# Reviewing a minibinder against a Pseudoalteromonas tetratricopeptide repeat protein

Target sequence: MNDLGYALLGEEKNAAAIAAFELNVGAFPGSANGLDSLAEALIADNQLKRAKAILKQAMLLDPNLESAKKQLASLETPVSTKNSL

Starting binder, 94 residues: MSKLDKKIKILKKLFKEFAKLFKKNPNDQDKMGRVLNKVLIAILAIIEDFGGDEELFADILKTLAKGLKGDAKTLKKAEKEAIKKIKKAKKKKQ

Predicted starting complex, target first:
Amino acid sequence: MNDLGYALLGEEKNAAAIAAFELNVGAFPGSANGLDSLAEALIADNQLKRAKAILKQAMLLDPNLESAKKQLASLETPVSTKNSL
Amino acid sequence: MSKLDKKIKILKKLFKEFAKLFKKNPNDQDKMGRVLNKVLIAILAIIEDFGGDEELFADILKTLAKGLKGDAKTLKKAEKEAIKKIKKAKKKKQ
Repeated sequence: MNDLGYALLGEEKNAAAIAAFELNVGAFPGSANGLDSLAEALIADNQLKRAKAILKQAMLLDPNLESAKKQLASLETPVSTKNSL
Repeated sequence: MSKLDKKIKILKKLFKEFAKLFKKNPNDQDKMGRVLNKVLIAILAIIEDFGGDEELFADILKTLAKGLKGDAKTLKKAEKEAIKKIKKAKKKKQ
């Protein structure tokens, strides 16, 4: 299941890859690894707000999933040069 | 019966099995994974008859994913909708 989504990503077929990962998450809603894979595809397609929400779900299911933790931290810590003024 | 009609019949049988499993044992990851893989293979075999139509493929998968957000009744409705999309595409190809 995840192999198809990753193959589609490798072919730059992002919409099909996201759909394949969405189907997997729907079948296995308790799979933190499935949510992590979906978020990876969403990031590749520049859907960063969706990816952030999905990573939060993954962390709720498995707080020790390091790939999800690193990706979520990257998305939640934007650099701003003016936020202190 | 055409080769595409045989593929559609196979997909319908797999959809029925998948919806039954989703209702009865949705947390059996091994069995859910095996049946889902068979469903995907059957869809890909159908998509080959449409020249590898990525838009149709993605639309079918999105339809099923929406069904999985509900109960088994909602999934069965989504499976029927997916078949309708394939039959519409078949009619247009002819």

The site is a mostly helical surface near the N-terminus of this tetratricopeptide repeat protein. At the start, binder helix 2 lies against target M1, L23, A27 and F28, while helix 3 runs from target K13 across A16, A19 and A20 to E22, L23, G26 and A27.

All structures and changes in binding described here are predictions, not measurements. Each variant is compared with the baseline, the best design up to that point, and every substitution is in the binder.

## 1. A58K and E79L

A58K with E79L ranks worse than the starting design. Binder A58, on helix 3, grazes target A15, A16 and A19, while E79, on helix 4, has no lasting contact. The variant cannot be placed reliably, but a long, charged lysine is plausibly a poor match for that small nonpolar patch.

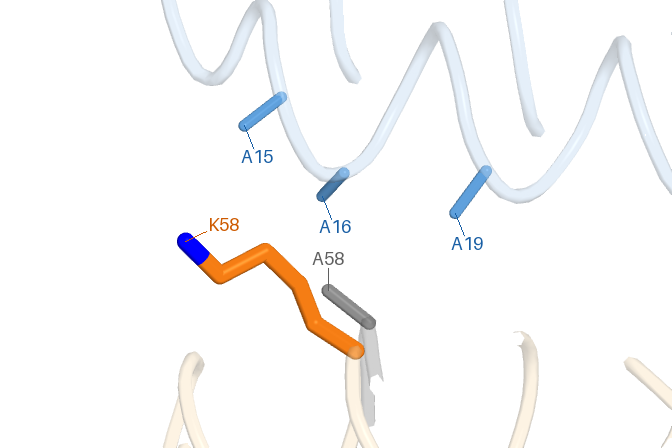
A58K beside target A15, A16 and A19, with the old side chain gray, the new one orange and target residues blue. The close-ups each come from a single predicted structure, whose polar contacts are dashed; some don't hold up in repeat predictions, and the text doesn't count them.

## 2. L40R and A65L

The predicted effect of L40R and A65L is negative. In the baseline, L40 on helix 2 rests against target M1 and L23, and A65 on helix 3 against target E22 and L23. Either new side chain could crowd the area, though the variant's binding mode is too uncertain to tell.

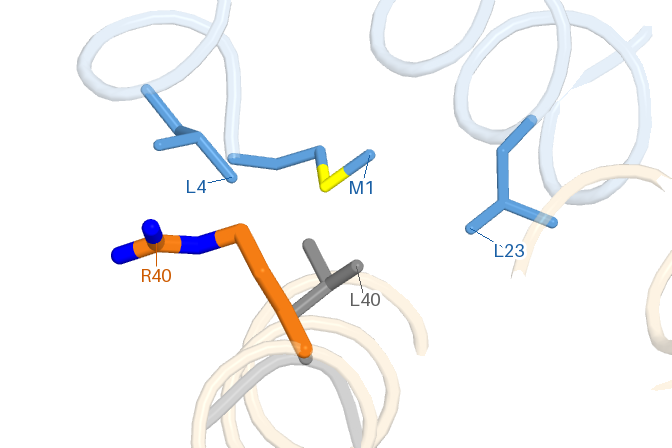
L40R with target M1, L4 and L23, the variant overlaid on the earlier design's pose.

## 3. F57Y and L61F

Together, F57Y and L61F rank worse. On helix 3, F57 skims target L4, L8 and A16, and L61 covers target A19 and A20. No dependable arrangement emerges for the variant. Alanines let a partner helix approach closely, and a rigid ring at 61 may obstruct that.

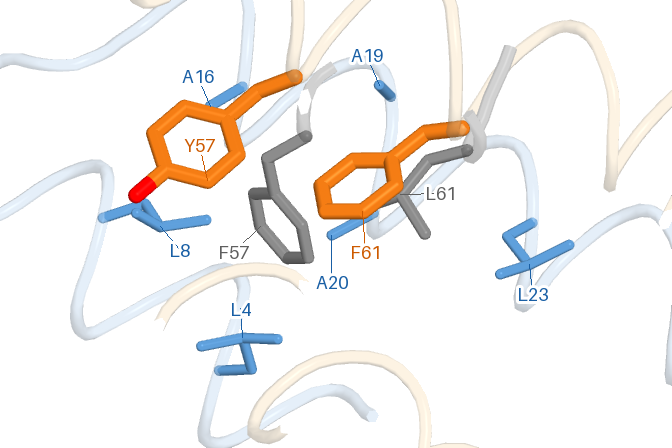
L61F and F57Y near target L4, L8, A16, A19, A20 and L23.

## 4. P26V and N37F

P26V plus N37F is expected to reduce affinity. Binder P26, in a loop, brushes target A27, and N37 on helix 2 hydrogen-bonds to the backbone of target M1. Phenylalanine's side chain cannot make that bond, and valine relaxes proline's constraint on the loop. With the variant's placement uncertain, either could be responsible.

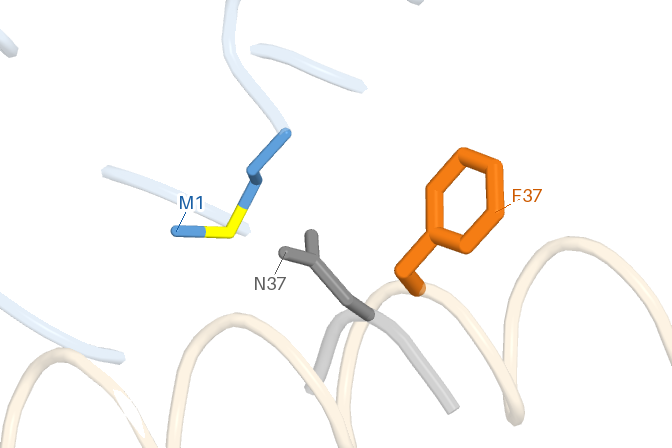
N37F next to target M1.

## 5. M32K and A58V

With M32K and A58V, the design ranks far better. V58 sits firmly against target A15, A16 and A19, which alanine only grazed, suggesting that a compact, branched side chain fills the gap. On helix 2, K32 keeps methionine's contact with target F28 but not A27. Binder F22 now reaches both, while A65 leaves target E22. Neither substitution is tested alone, and both enter the baseline.

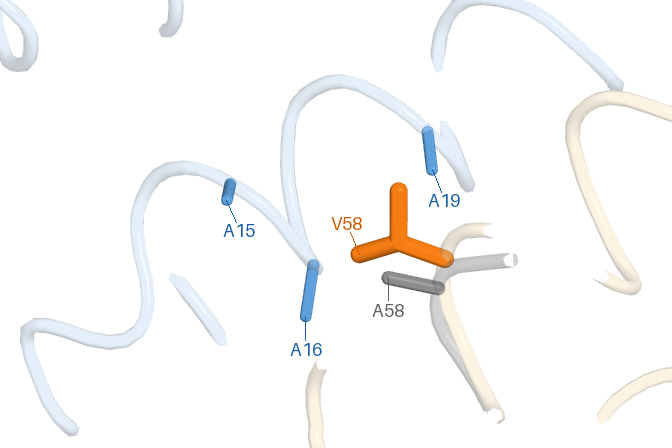
A58V facing target A15, A16 and A19.

## 6. F18W and A65R

F18W and A65R leave the ranking about the same. Position 18, on helix 1, makes no persistent contact with either ring. R65 keeps alanine's contact with target L23 and adds a salt bridge to E22. Binder K32 and E54 gain hydrogen bonds to the target backbone, but F22 leaves target A27 and F28, so gains and losses may cancel. Neither substitution is retained.

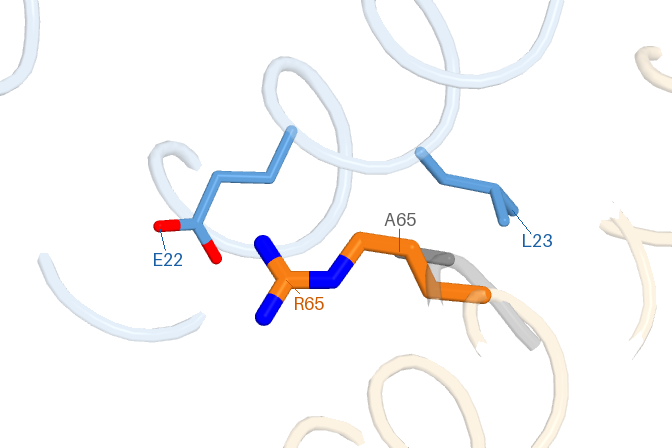
A65R alongside target E22 and L23.

## 7. F22W and L61F

The predicted effect of F22W with L61F is strongly negative. On helix 1, W22 holds target A27 but loses F28. F61 covers target A19 and A20 as leucine did, while binder L44 loses target L4 and smaller gains appear elsewhere. L61F also featured in variant 3, which hints that its ring fits this close approach poorly.

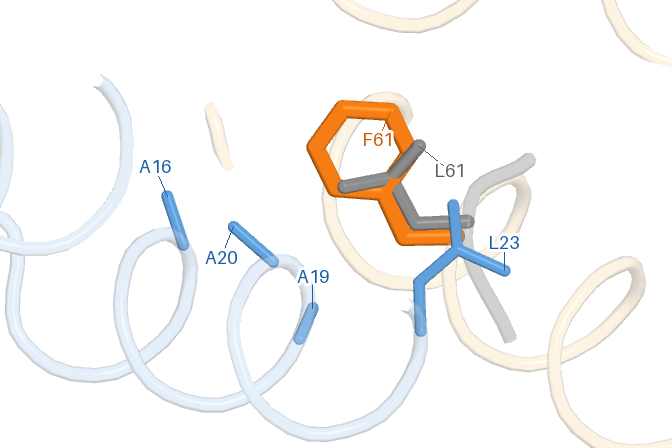
L61F over target A16, A19, A20 and L23.

## 8. L40Q and K62R

L40Q and K62R are expected to enhance affinity. L40 has been touching target L4 and L23, whereas Q40 meets A20 and L23. On helix 3, K62 only approaches target E22, but R62 forms a salt bridge with it, probably helped by arginine's reach and broad charged end.

Binder K32 gains a hydrogen bond to the backbone of target A27, while F22 and L44 lose their contacts. Both substitutions are carried forward.

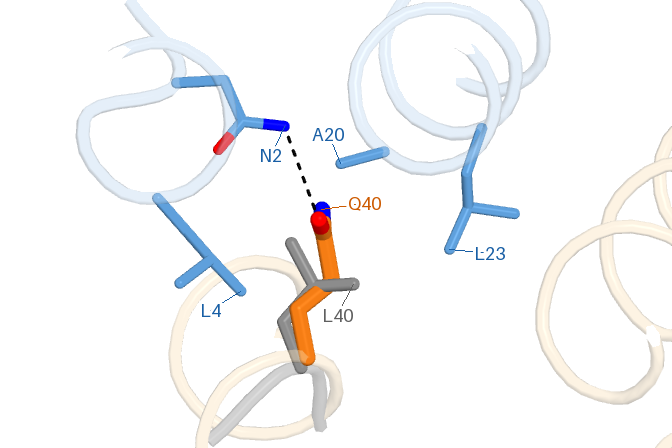
L40Q among target N2, L4, A20 and L23.

## 9. A65R and K87Q

Combining A65R with K87Q ranks better. R65 trades alanine's contact with target L23 for a salt bridge to E22, despite the like charge of target R50 nearby. Position 87, on helix 4, stays out of the interface.

The salt bridge is a plausible contributor, but A65R brought no net gain in variant 6, so its value may depend on the accompanying substitutions. The pair joins the baseline.

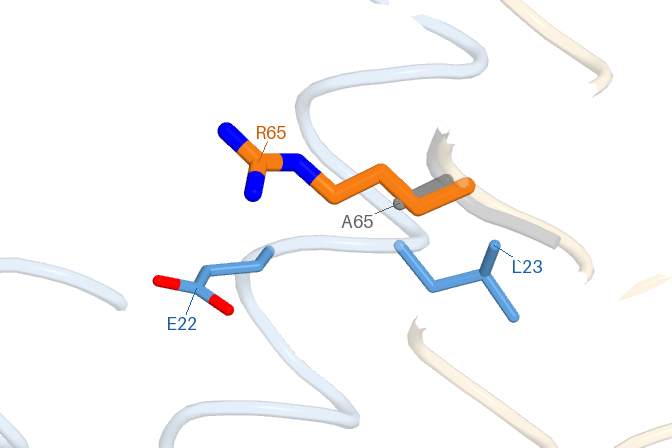
A65R with target E22 and L23.

## 10. K7R and F18W

K7R and F18W have a negative predicted effect. Both lie on helix 1, where position 7 has no stable contact before or after. W18 presses on target A27, which phenylalanine only brushed, and binder K32 loses its hold on that residue. The larger ring may compete for the space, though the contacts do not settle the cause.

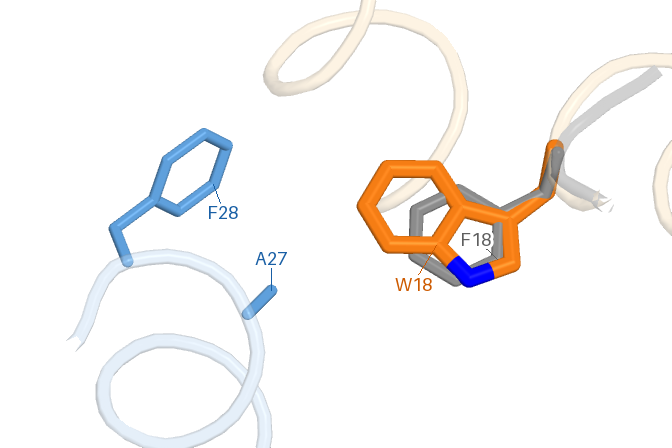
F18W near target A27 and F28.

## 11. Q40I and F57W

The Q40I and F57W variant ranks far worse. I40 keeps target L23 but exchanges A20 for M1 and L4. W57 retains phenylalanine's contacts with target L8 and A16, adding L4 and a hydrogen bond to the A16 backbone. Binder E54 loses target K13. The added contacts do not pay off, perhaps because the bulkier ring disturbs how helix 3 sits.

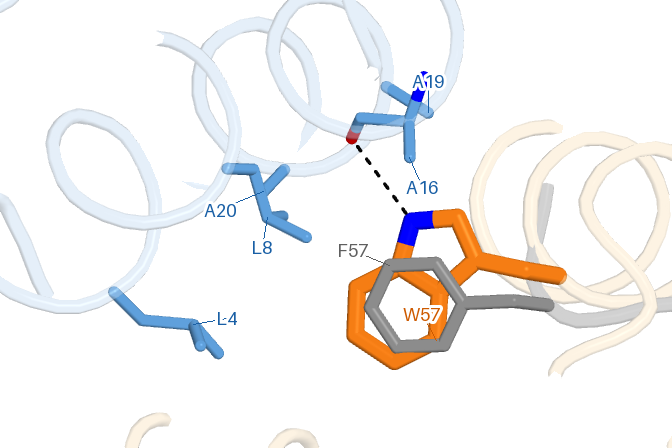
F57W against target L4, L8, A16, A19 and A20.

## 12. N25A and K32F

Predicted binding is essentially unchanged by N25A and K32F. Loop position 25 stays clear of the target. F32 lies against target A27 and F28 as lysine did, but without the backbone hydrogen bond. Nonpolar contact seems able to stand in for that bond. The baseline keeps N25 and K32.

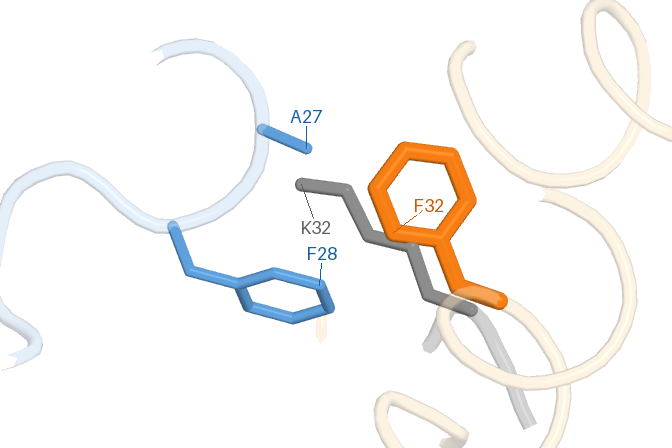
K32F beside target A27 and F28.

## 13. L36D and E54Y

L36D with E54Y is expected to reduce affinity. On helix 2, D36 gives up leucine's contact with target L23 for a hydrogen bond to N24. On helix 3, Y54 touches target L8 and K13 but loses glutamate's contact and backbone hydrogen bond with A16. Binder K32 also releases target A27. A charge beside a nonpolar patch and a lost anchor are both plausible costs.

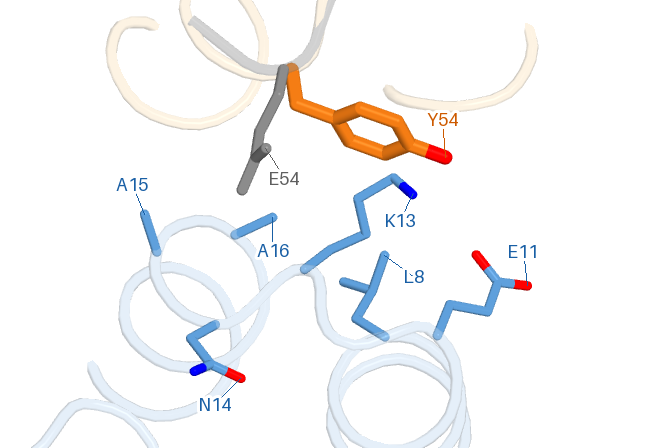
E54Y amid target L8, E11, K13, N14, A15 and A16.

## 14. E54R and R65F

For E54R and R65F, the predicted effect is large and negative. R54 still touches target K13, now positive against positive, and loses A16 with its backbone bond. F65 spreads over target E22, L23 and G26 but cannot form the salt bridge. Polar pairings disappear at both ends of the helix 3 interface, which probably outweighs the wider contact.

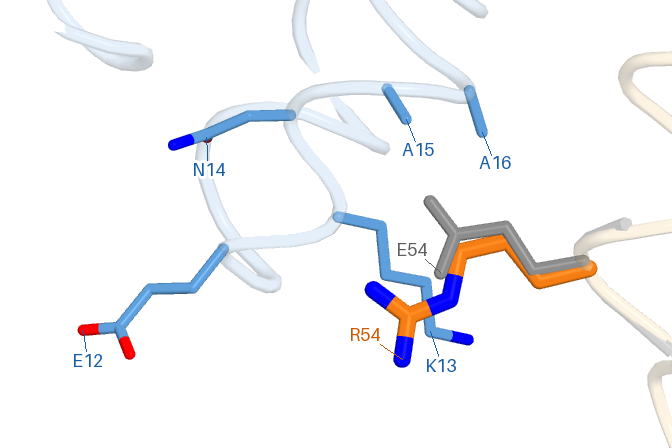
E54R near target E12, K13, N14, A15 and A16.

## 15. E54K and L68I

E54K paired with L68I ranks worse. K54 loses its hold on target K13 and A16, consistent with a preference for an acid here. Farther along helix 3, I68 keeps target L23 and A27 but misses G26. Binder L64 and K32 also lose target L23 and A27, respectively, so the cost may be spread out.

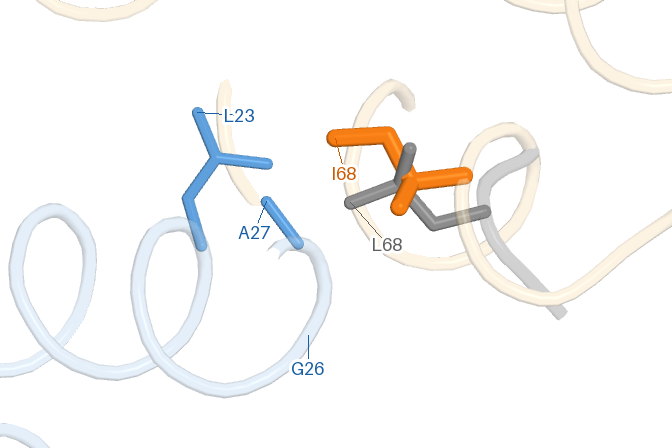
L68I facing target L23, G26 and A27.

## 16. L36Y and F57P

L36Y and F57P are expected to reduce affinity sharply. Y36 extends beyond target L23 to N24, A27 and F28 and bonds to the N24 backbone, while binder Q29 loses target F28. P57 abandons target L8 and scarcely reaches A16. Proline lacks the backbone NH that a helix relies on, so distortion of helix 3 is a likely explanation.

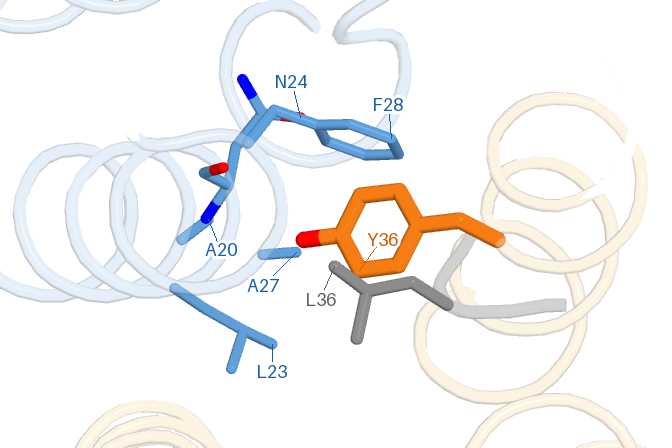
L36Y with target A20, L23, N24, A27 and F28.

## 17. L44R and L64I

Substituting L44R and L64I makes little difference to the ranking. On helix 2, R44 meets target L4 more fully than leucine and forms a salt bridge with E11, but nearby target K13 may offset the attraction. I64, on helix 3, preserves leucine's contact with target L23. Contacts around target A27 and F28 reshuffle, and the baseline stands.

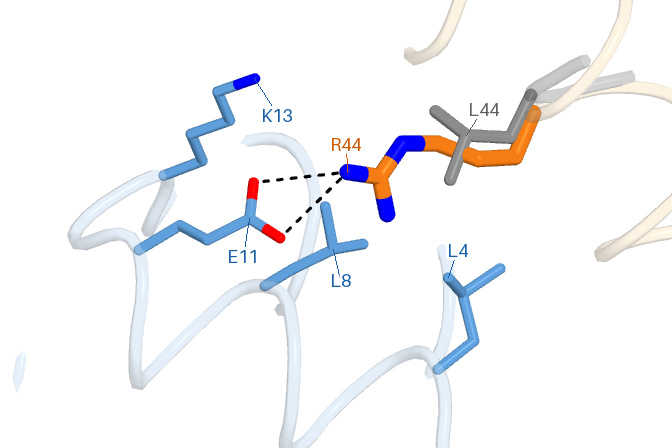
L44R among target L4, L8, E11 and K13.

## 18. N37A and L64R

N37A with L64R ranks far worse. Binder N37 by now only skims target L4, and alanine loses even that. R64 largely withdraws from target L23. Since isoleucine appeared tolerable at 64, replacing a nonpolar contact with a charge is the likelier problem.

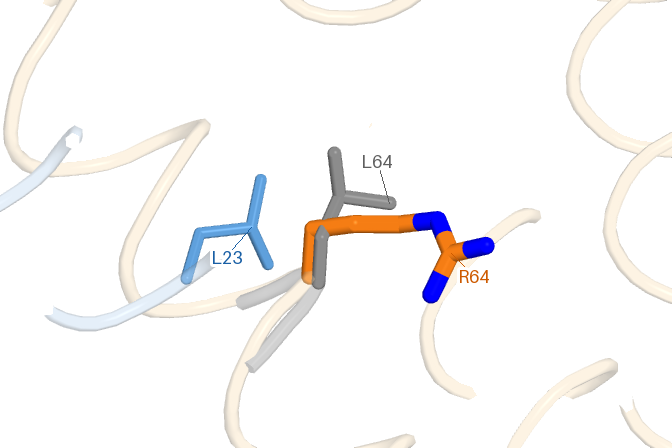
L64R next to target L23.

## 19. Q40E and R65F

Q40E and R65F have a strongly negative predicted effect. E40 keeps target L23, swaps A20 for L4 and hydrogen-bonds to N2, bringing a charge to a largely nonpolar area. As in variant 14, F65 covers target E22, L23 and G26 without a salt bridge. That shared loss suggests the charge pair matters, though R65F is never tested alone.

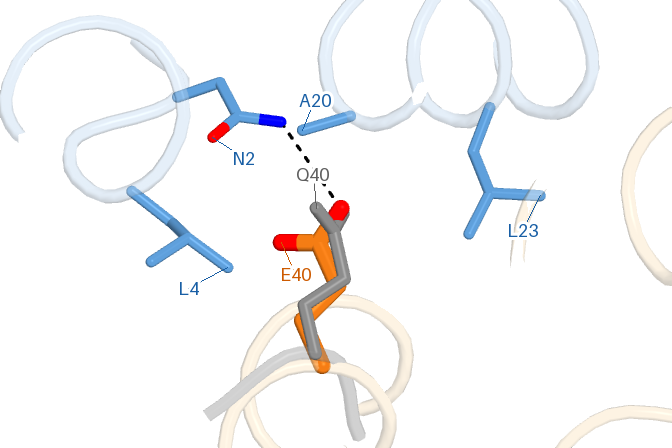
Q40E near target N2, L4, A20 and L23.

## The resulting design

The best design is variant 9, which carries M32K, L40Q, A58V, K62R, A65R and K87Q. It ranks far better than the start, and its interface is predicted with confidence.

Final sequence: MSKLDKKIKILKKLFKEFAKLFKKNPNDQDKKGRVLNKVQIAILAIIEDFGGDEELFVDILRTLRKGLKGDAKTLKKAEKEAIKKIQKAKKKKQ

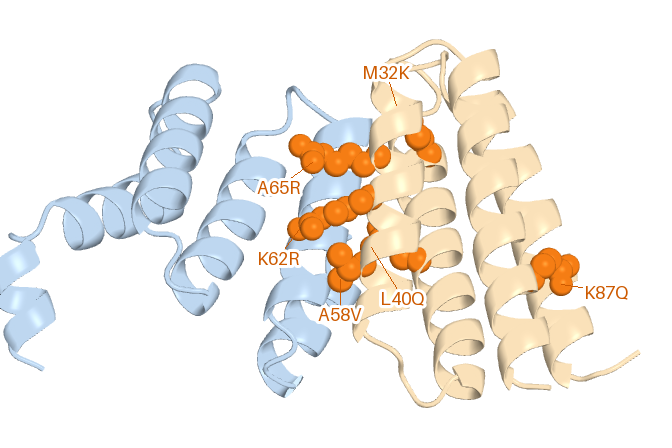
The final complex, with the target pale blue, the binder pale orange and side chains that differ from the start as orange spheres.

## What this target wants

Because substitutions came in pairs, these preferences are inferences. The predictions favor a binder whose helix 3 has a closely fitted nonpolar middle: F57 against target L8 and A16, V58 over A15, A16 and A19, and L61 over A19 and A20. Aliphatic side chains at binder 36, 64 and 68 surround target L23, joined by a neutral Q40. Binder Q29 meets target F28, and either lysine or phenylalanine at 32 can cover A27 and F28.

Charge is favored at the edges, with binder E54 by target K13 and the A16 backbone, and R62 and R65 paired with target E22.

The predictions argue against larger rings at 57 or 61, proline within helix 3, charges at 36, 40, 58 or 64, and replacing E54 or R65. Extra contacts alone do not reliably improve predicted affinity when they cost a close fit or a charge pair.